User: The site on this superoxide dismutase from Pantoea mixes acidic side chains, which are costly to pull out of water, with hydrophobic residues and a stretch of strand. How does a nanobody satisfy such a surface?

Target: MKFLVLLTPVAGRDPAEFRPYAVAEMQAVWNDYKAGALREIYFSPSPLIVSVIYETSARDELETLVARLPMVEADLLSVQIVEMGPMHSFEVLFAPTAA

Starting nanobody: QVQLVETGGGLVQAGGSLRLSCAASGSTISDYVMGWFRQAPGKEREFVATILPSGRLTYYADSVKGRFTISRDNGKNMVYLQMHSLKPEDTAIYYCAANSRLTLRSAGGWDYWGQGTQVTVSS

Here is the predicted structure of the unmutated complex.
Amino acid sequence: MKFLVLLTPVAGRDPAEFRPYAVAEMQAVWNDYKAGALREIYFSPSPLIVSVIYETSARDELETLVARLPMVEADLLSVQIVEMGPMHSFEVLFAPTAA
Amino acid sequence: QVQLVETGGGLVQAGGSLRLSCAASGSTISDYVMGWFRQAPGKEREFVATILPSGRLTYYADSVKGRFTISRDNGKNMVYLQMHSLKPEDTAIYYCAANSRLTLRSAGGWDYWGQGTQVTVSS
């Protein structure tokens, strides 16, 4: 199963609160990447968003991986999870023509 | 839309036990992080316990760790808080809450709240 995960700073957190977690967070991301669950990761500076593509066998596996990220575990990041599937609308390009 | 209703509160002597239940309706809770919070008179609402949608991970405030156990039954749409070794400082209104953002401990970021159930621990 494939998921888009959006990570945004919890409102009102001082940027300095994130600094102690930086190495541990990147290590966790790297380990999930090496294990094959984390596929892609991107940083957006304005608005500040980290966008992550995960592929896992089930949603509960994904939730466990994300909940264990140091900055998520510390409630420094808010998480949005979007399950993704094939873009079925492309089928309109290959539908038989009635006329 | 999730509606949450807590039951099981009451008066208990110090050292006693209670089990709180949270019944959810309107939607299944299987995709929600579920939690318990409490608020004593004149104090801010504080984190008690949180459980992931699958139940794989649980989180507790230091003040309750080892005494309280959060659990869930997604098939019955229920969340529970088993409380043991109760102390007078556990006296509060206890609230069940739900979120879909993996908020684990902070009081902000929860989408749905119950009305609360009173727990009073006498010395």

Expert: The structures and outcomes here are all computed predictions, with no experiment behind them. Initially, the binder's CDR2 loop lies along the target helix from Asp60 to Ala67, while its CDR3 loop reaches target Glu73, Asp75 and Val79. Numbering is sequential along each chain, not by an antibody scheme, and every mutation is in the binder.

User: Ser54 rests against target Asp60. What happens to affinity with Ser54Thr?

Expert: Predicted affinity falls, so the starting design remains the running best. No reliable pose emerges, leaving no contacts to explain why an extra methyl group hurts in this setting.

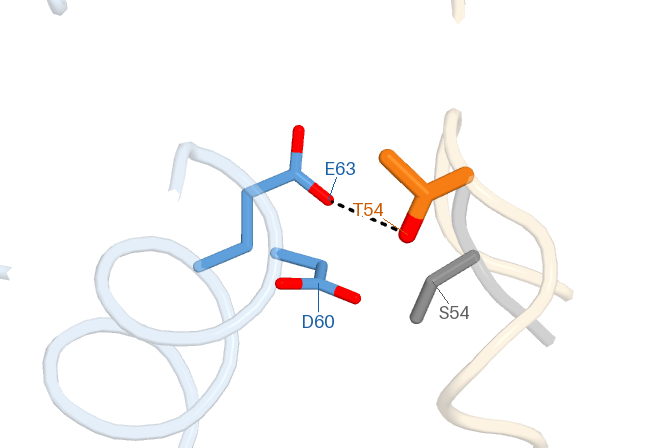
Ser54Thr near target Asp60 and Glu63, with the old side chain gray, the new one orange and target residues blue. Each close-up shows one of several predicted models, with close polar atoms joined by dashes; some don't hold up in repeat predictions, and the text doesn't count them.

User: Pro53 sits against target Glu63. Does Pro53Arg strengthen or weaken the complex?

Expert: It weakens the modelled complex greatly, and the binder's placement becomes uncertain. Arginine might seem a natural partner for glutamate, but proline's compact ring and restricted backbone may matter more here.

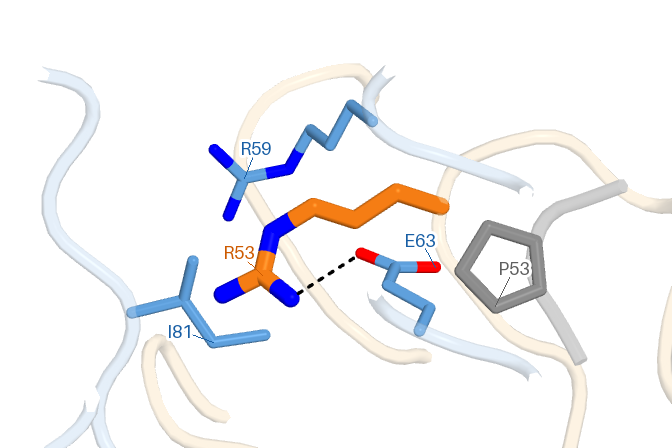
Pro53Arg with target Arg59, Glu63 and Ile81.

User: Leu57 touches target Thr64, Leu102 touches target Val66 and Val79, and the Ser106 backbone hydrogen-bonds to target Asp75. Predict the effect of Leu57Asn, Leu102Ile and Ser106Leu together.

Expert: Complex formation is predicted to be strongly disfavoured. With three simultaneous changes and no trustworthy structure, the loss cannot be assigned to any one of them.

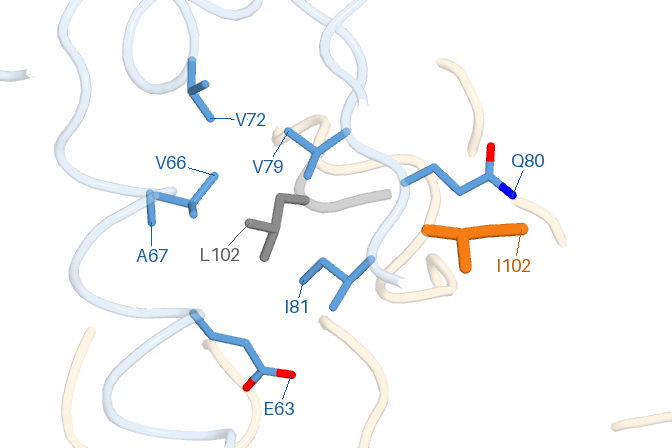
Leu102Ile overlaid on the earlier pose, near target Val66, Val79 and Ile81.

User: Does Leu57Phe, replacing the leucine against target Thr64, improve affinity?

Expert: No, predicted affinity drops sharply, with no clear binding arrangement. A rigid aromatic ring may be too bulky for this spot beside the helix.

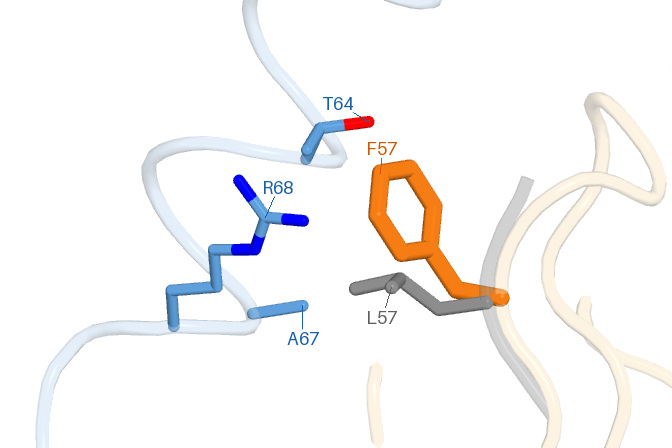
Leu57Phe overlaid on the earlier pose, near target Thr64, Ala67 and Arg68.

User: Take Ser106Leu alone, where the backbone bonds to target Asp75. Better, worse or a tie?

Expert: Far worse in the prediction, and the pose is unresolved. Leucine can make the same backbone bond, so perhaps this version of the loop cannot accommodate its bulk or spare the serine hydroxyl.

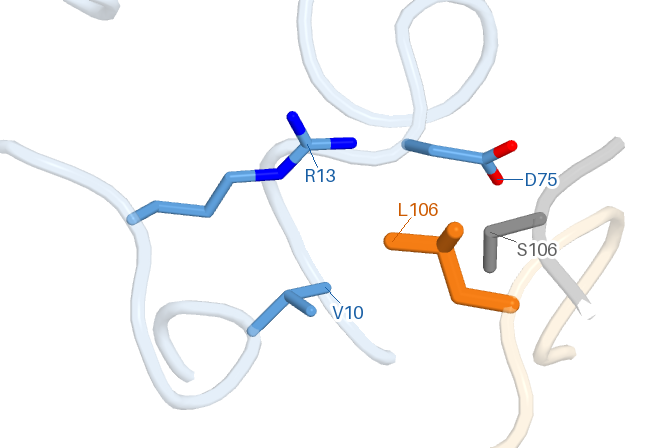
Ser106Leu with target Val10, Arg13 and Asp75.

User: Leu52 contacts target Ala67, while the backbones of Arg101 and Leu104 bond to target Val79 and Asp75, respectively. What happens to affinity with Leu52His, Arg101Tyr and Leu104Lys?

Expert: Computed affinity falls steeply, and no dependable contacts can be read. Trading two leucines for polar or charged residues could cost hydrophobic packing, though the tyrosine may also contribute.

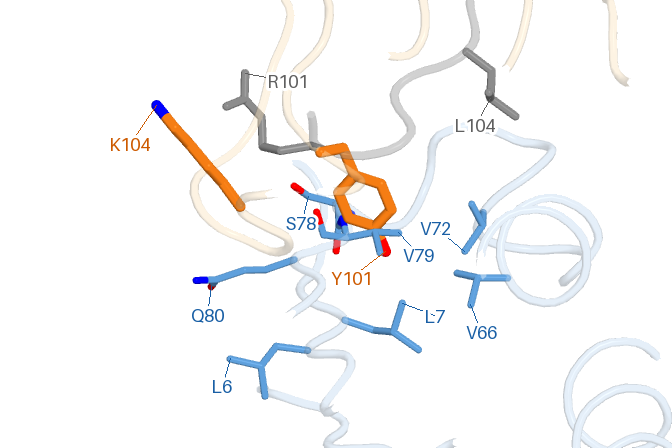
Arg101Tyr and Leu104Lys overlaid on the earlier pose, near target Val72, Ser78 and Val79.

User: Arg101 and Ser106 make backbone bonds to target Val79 and Asp75, respectively, and Thr103 only grazes that aspartate. Do Arg101Phe, Thr103Val and Ser106Leu strengthen or weaken the complex?

Expert: They are predicted to weaken it greatly, leaving its geometry uncertain. Ser106Leu alone already does that on this background, so the design says little about the other two mutations.

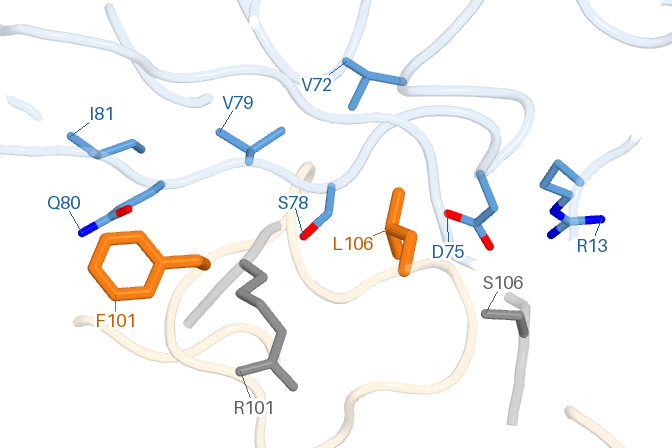
Arg101Phe and Ser106Leu overlaid on the earlier pose, near target Arg13, Asp75 and Val79.

User: Binder Tyr59 brushes target Ala67 and Glu73. Arg105 bonds to the backbone of that glutamate, and the backbones of Arg105 and Ser106 bond to target Asp75. Predict the effect of Tyr59Gly, Arg105Asn and Ser106Pro.

Expert: Complex formation is predicted to be heavily disfavoured, with no settled pose. Proline lacks the amide hydrogen needed to donate a bond to aspartate, which is one plausible cause among the three changes.

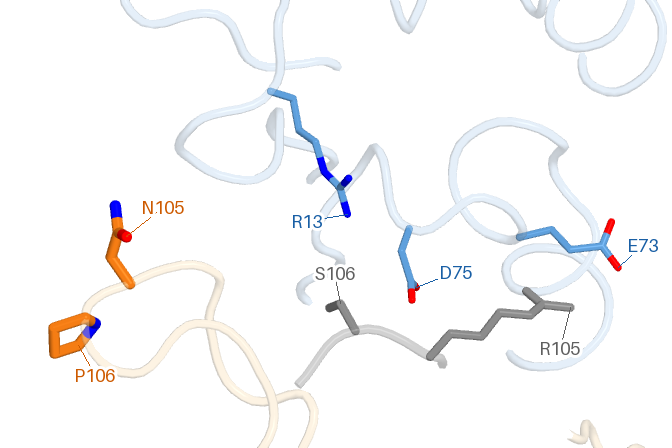
Arg105Asn and Ser106Pro overlaid on the earlier pose, near target Arg13, Glu73 and Asp75.

User: Ser54 meets target Asp60, Leu57 meets target Thr64, and Leu102 meets target Val66 and Val79. Do Ser54Thr, Leu57Asn and Leu102Ile together improve affinity?

Expert: Yes, predicted affinity improves, and this becomes the running best. Thr54 nestles against target Arg59, Asp60 and Glu63, hydrogen-bonding to Glu63 through both side chain and backbone. Asn57 hydrogen-bonds to target Thr64. Ile102 contacts target Val79 and Ile81 and takes over the backbone pairing with Val79 from Arg101. Nearby, Thr103 gains contact with target Ser78, and Leu104 with target Ala67 and Val72.

Small polar groups seem to suit the helix face while CDR3 resettles along the strand. Since Ser54Thr alone is unfavourable, the benefit apparently depends on context, and no single mutation can take the credit.

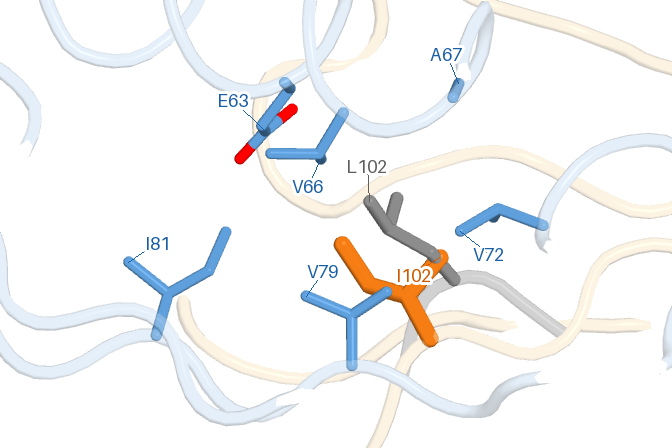
Leu102Ile with target Val66, Val79 and Ile81.

User: With those three carried forward, Trp110 has no steady target contact. Is Trp110Phe better, worse or a tie?

Expert: Better, by prediction, and it joins the running best. Phe110 makes no lasting contact either, but Leu104 now touches target Glu73, Arg105 forms a salt bridge with that glutamate, and Ser106 hydrogen-bonds to target Arg13. Ile102 loses its packing against target Val79 but keeps the backbone bond. The smaller ring probably acts indirectly, by changing how CDR3 sits.

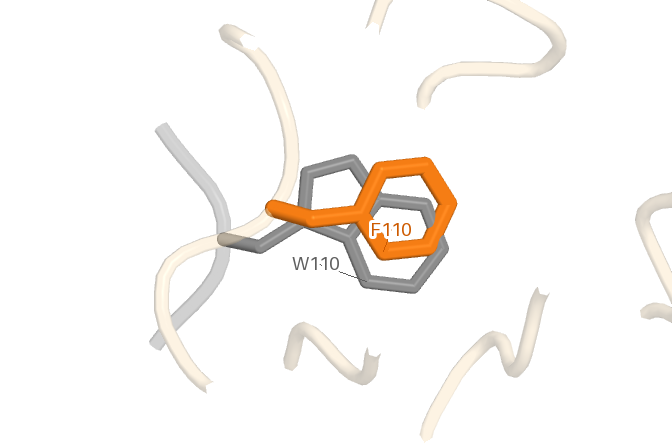
Trp110Phe, with no target residue close enough to draw.

User: Arg105 now holds target Glu73 by a salt bridge and a hydrogen bond, while its backbone bonds to target Asp75. What happens to affinity with Arg105Asn?

Expert: Expected affinity falls a long way, and the binder has no convincing placement. Asparagine is short and neutral, so it probably cannot replace arginine's reach and charge at this acidic patch.

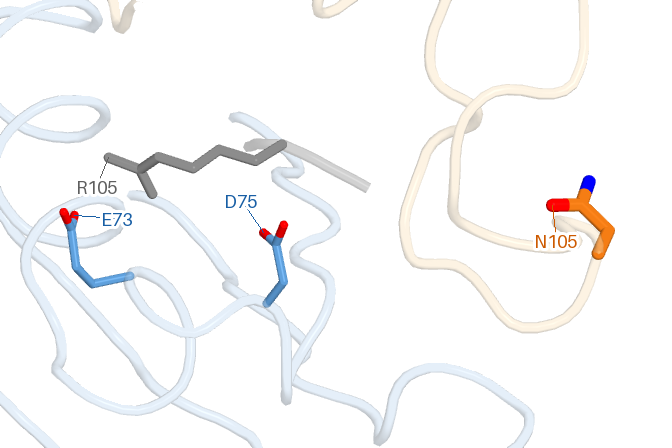
Arg105Asn overlaid on the earlier pose, near target Glu73 and Asp75.

User: Ser106 now hydrogen-bonds to target Arg13 and Asp75, besides its backbone bond to the aspartate. Does Ser106Leu strengthen or weaken this complex?

Expert: It weakens the predicted complex severely, again without a reliable pose. Leucine has no hydroxyl for the side-chain bonds, and this loop seems to offer nothing in compensation.

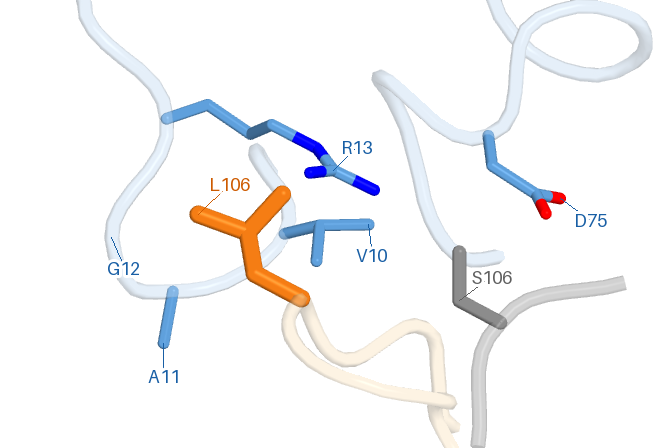
Ser106Leu overlaid on the earlier pose, near target Val10, Arg13 and Asp75.

User: Gly109 makes no consistent contact with the target. Predict the effect of Gly109Ala.

Expert: It is predicted to leave complex formation about the same, so the running best keeps glycine. Ala109 also lacks a steady contact, although Ile102 regains its packing against target Val79. A methyl group seems tolerated here without clear benefit.

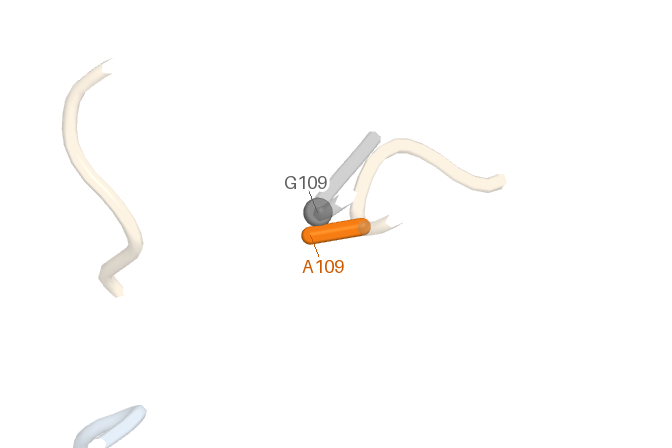
Gly109Ala, with no target residue near enough to show.

User: Pro53 lies against target Glu63, Ile102 pairs with the backbone of target Val79, and Arg105 engages target Glu73 and Asp75. Do Pro53Lys, Ile102Tyr and Arg105Lys improve affinity?

Expert: No, predicted affinity drops greatly, and the arrangement is uncertain. Lysine keeps the charge at 105 but lacks arginine's spread of hydrogen-bond donors. Losing proline or crowding the strand with tyrosine could equally be responsible.

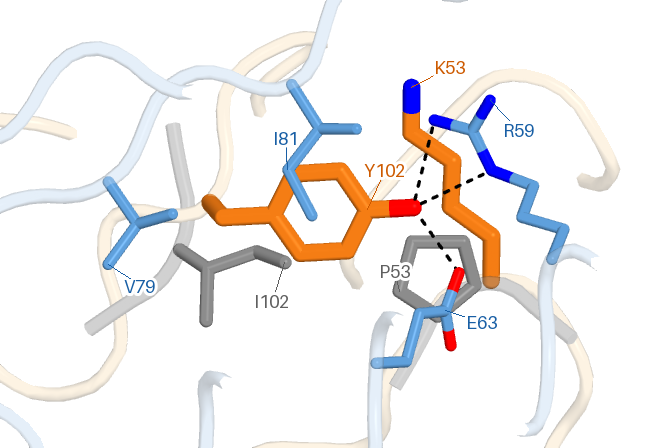
Ile102Tyr and Pro53Lys with target Arg59, Glu63, Val79 and Ile81.

User: Asn57 touches and bonds to target Thr64, Arg101 now bonds to target Thr8, Ser78 and Gln80, and Arg105 holds target Glu73 and Asp75. Is the design with Asn57His, Arg101Tyr and Arg105Asn better, worse or a tie?

Expert: Far worse, as computed, with no dependable structure. Arg105Asn is very damaging alone and could account for this, so the effects of histidine and tyrosine remain unknown.

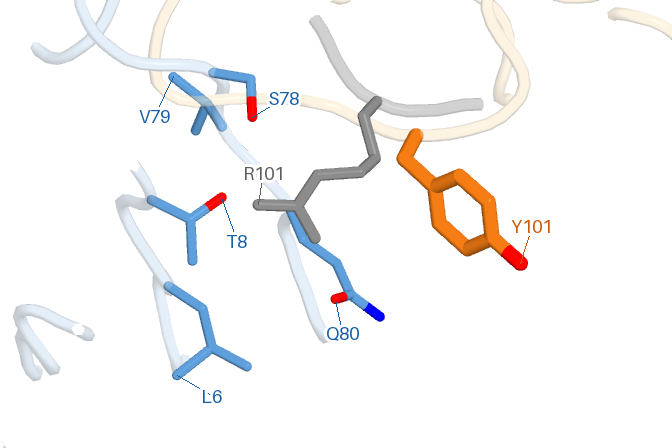
Arg101Tyr overlaid on the earlier pose, near target Thr8, Ser78 and Gln80.

User: Binder Tyr59 skims target Ala67 and Glu73. Leu104 rests on target Val72 and Glu73, Arg105 pairs with that glutamate, and both backbones bond to target Asp75. What happens to affinity with Tyr59Pro, Leu104Phe and Arg105Met?

Expert: Modelled affinity falls sharply, and the new contacts cannot be trusted. Methionine cannot form the salt bridge, proline may distort the binder's backbone, and phenylalanine may fit poorly, but these possibilities cannot be separated.

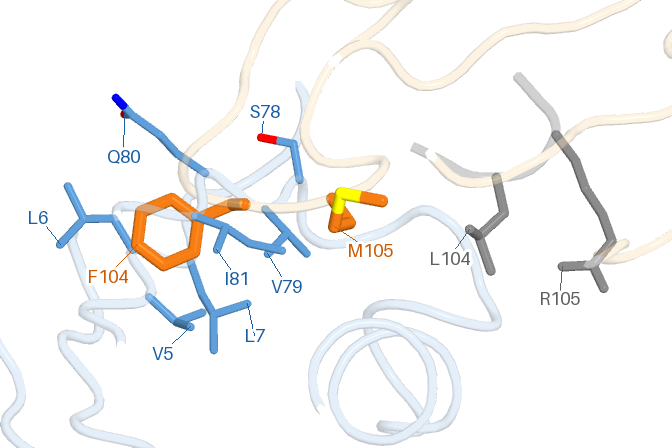
Leu104Phe and Arg105Met overlaid on the earlier pose, with target Ser78, Val79 and Gln80.

User: Thr54 contacts target Arg59, Asp60 and Glu63, Leu104 contacts target Val72, Glu73 and Asp75, and Ser106 bonds to target Arg13 and Asp75. Do Thr54Asp, Leu104Lys and Ser106Tyr strengthen or weaken the complex?

Expert: They are expected to weaken it greatly, and no clear pose results. Aspartate at 54 would bring negative charge beside two target carboxylates, so repulsion is plausible, though either CDR3 change could also hurt.

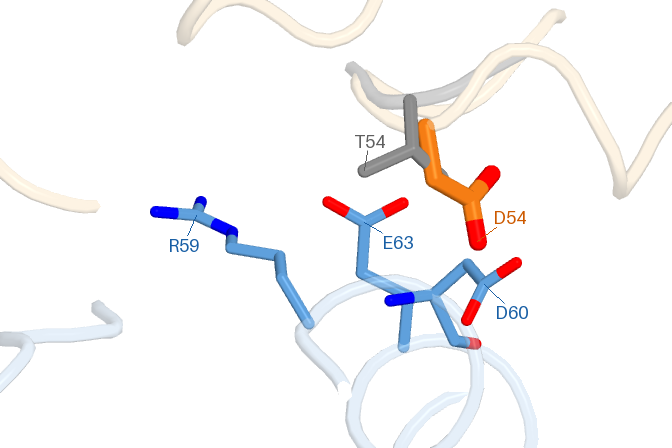
Thr54Asp overlaid on the earlier pose, near target Arg59, Asp60 and Glu63.

User: Pro53 touches target Glu63, Thr54 bonds to it beside target Arg59 and Asp60, and Ser106 bonds to target Arg13 and Asp75. Predict the effect of Pro53Trp, Thr54Ser and Ser106Ala.

Expert: Complex formation is predicted to be strongly disfavoured, with the binding geometry undetermined. That fits the other losses on replacing Pro53, although this design also removes a methyl group at 54 and a hydroxyl at 106.

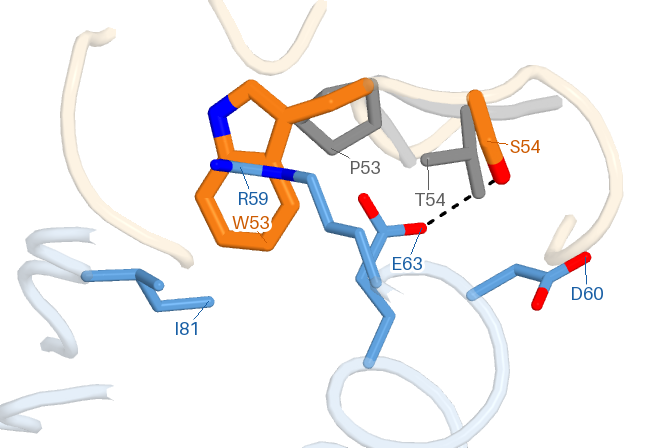
Thr54Ser and Pro53Trp with target Arg59, Asp60, Glu63 and Ile81.

User: Thr103 leans on target Ser78, Ser106 bonds to target Arg13 and Asp75, and Gly108 has no stable target contact. Do Thr103Val, Ser106Leu and Gly108Ser improve affinity?

Expert: Yes, predicted affinity improves, and all three enter the running best. Val103 still touches target Ser78. Leu106 gives up serine's side-chain bonds, but keeps the backbone bond to target Asp75 and now packs against that residue. Ser108 makes no steady contact.

Ser106Leu alone is strongly unfavourable on the same background, so one or both companions apparently change how the loop accommodates it. Replacing flexible Gly108 might steady the loop, but the contacts do not establish the cause.

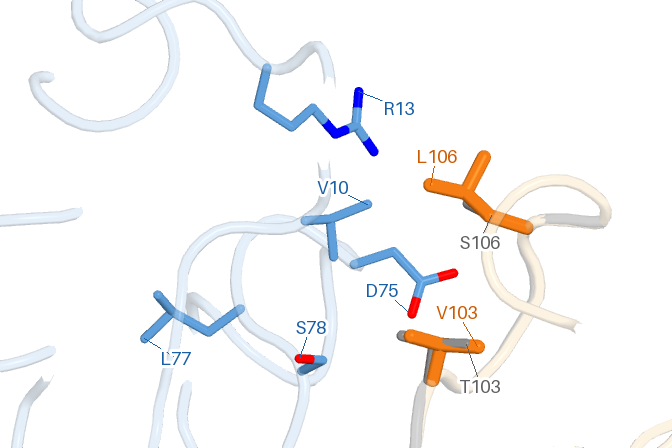
Ser106Leu and Thr103Val with target Arg13, Asp75, Leu77 and Ser78.

User: Which design is best overall?

Expert: The one carrying Ser54Thr, Leu57Asn, Leu102Ile, Thr103Val, Ser106Leu, Gly108Ser and Trp110Phe. It is predicted to be far better than the start, and its interface is modelled with confidence.

Final nanobody: QVQLVETGGGLVQAGGSLRLSCAASGSTISDYVMGWFRQAPGKEREFVATILPTGRNTYYADSVKGRFTISRDNGKNMVYLQMHSLKPEDTAIYYCAANSRIVLRLASGFDYWGQGTQVTVSS

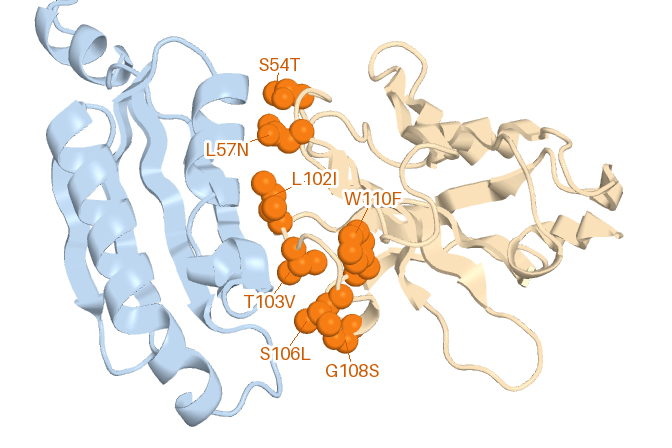
The whole final complex, with the target pale blue, the binder pale orange and side chains that differ from the start as orange spheres.

User: What does this target want from a binder?

Expert: Along the acidic helix, the predictions favour compact residues and neutral hydrogen-bonding groups: Pro53 and Thr54 at target Glu63, and Asn57 at target Thr64, with Leu52 adding packing. Salt bridges flank them, from binder Asp31 to target Arg59 and from binder Arg56 to target Asp60.

In CDR3, they favour branched hydrophobic residues on a well-placed backbone. Ile102 pairs with target Val79, Arg101 and Val103 meet target Ser78, and the backbone of binder residues 104 to 106 bonds to target Asp75. Leu104 packs against target Glu73, while Arg105 supplies a long, positively charged partner for it. Away from the interface, phenylalanine is preferred to tryptophan at 110.

The predictions argue against replacing Pro53 or Arg105 and against phenylalanine at 57. Aspartate at 54, lysine at 104 and proline at 106 are suspect too, though they appear only in combinations. Threonine at 54 and leucine at 106 are favoured only alongside other changes, so each should be judged together with the rest of the binding loops.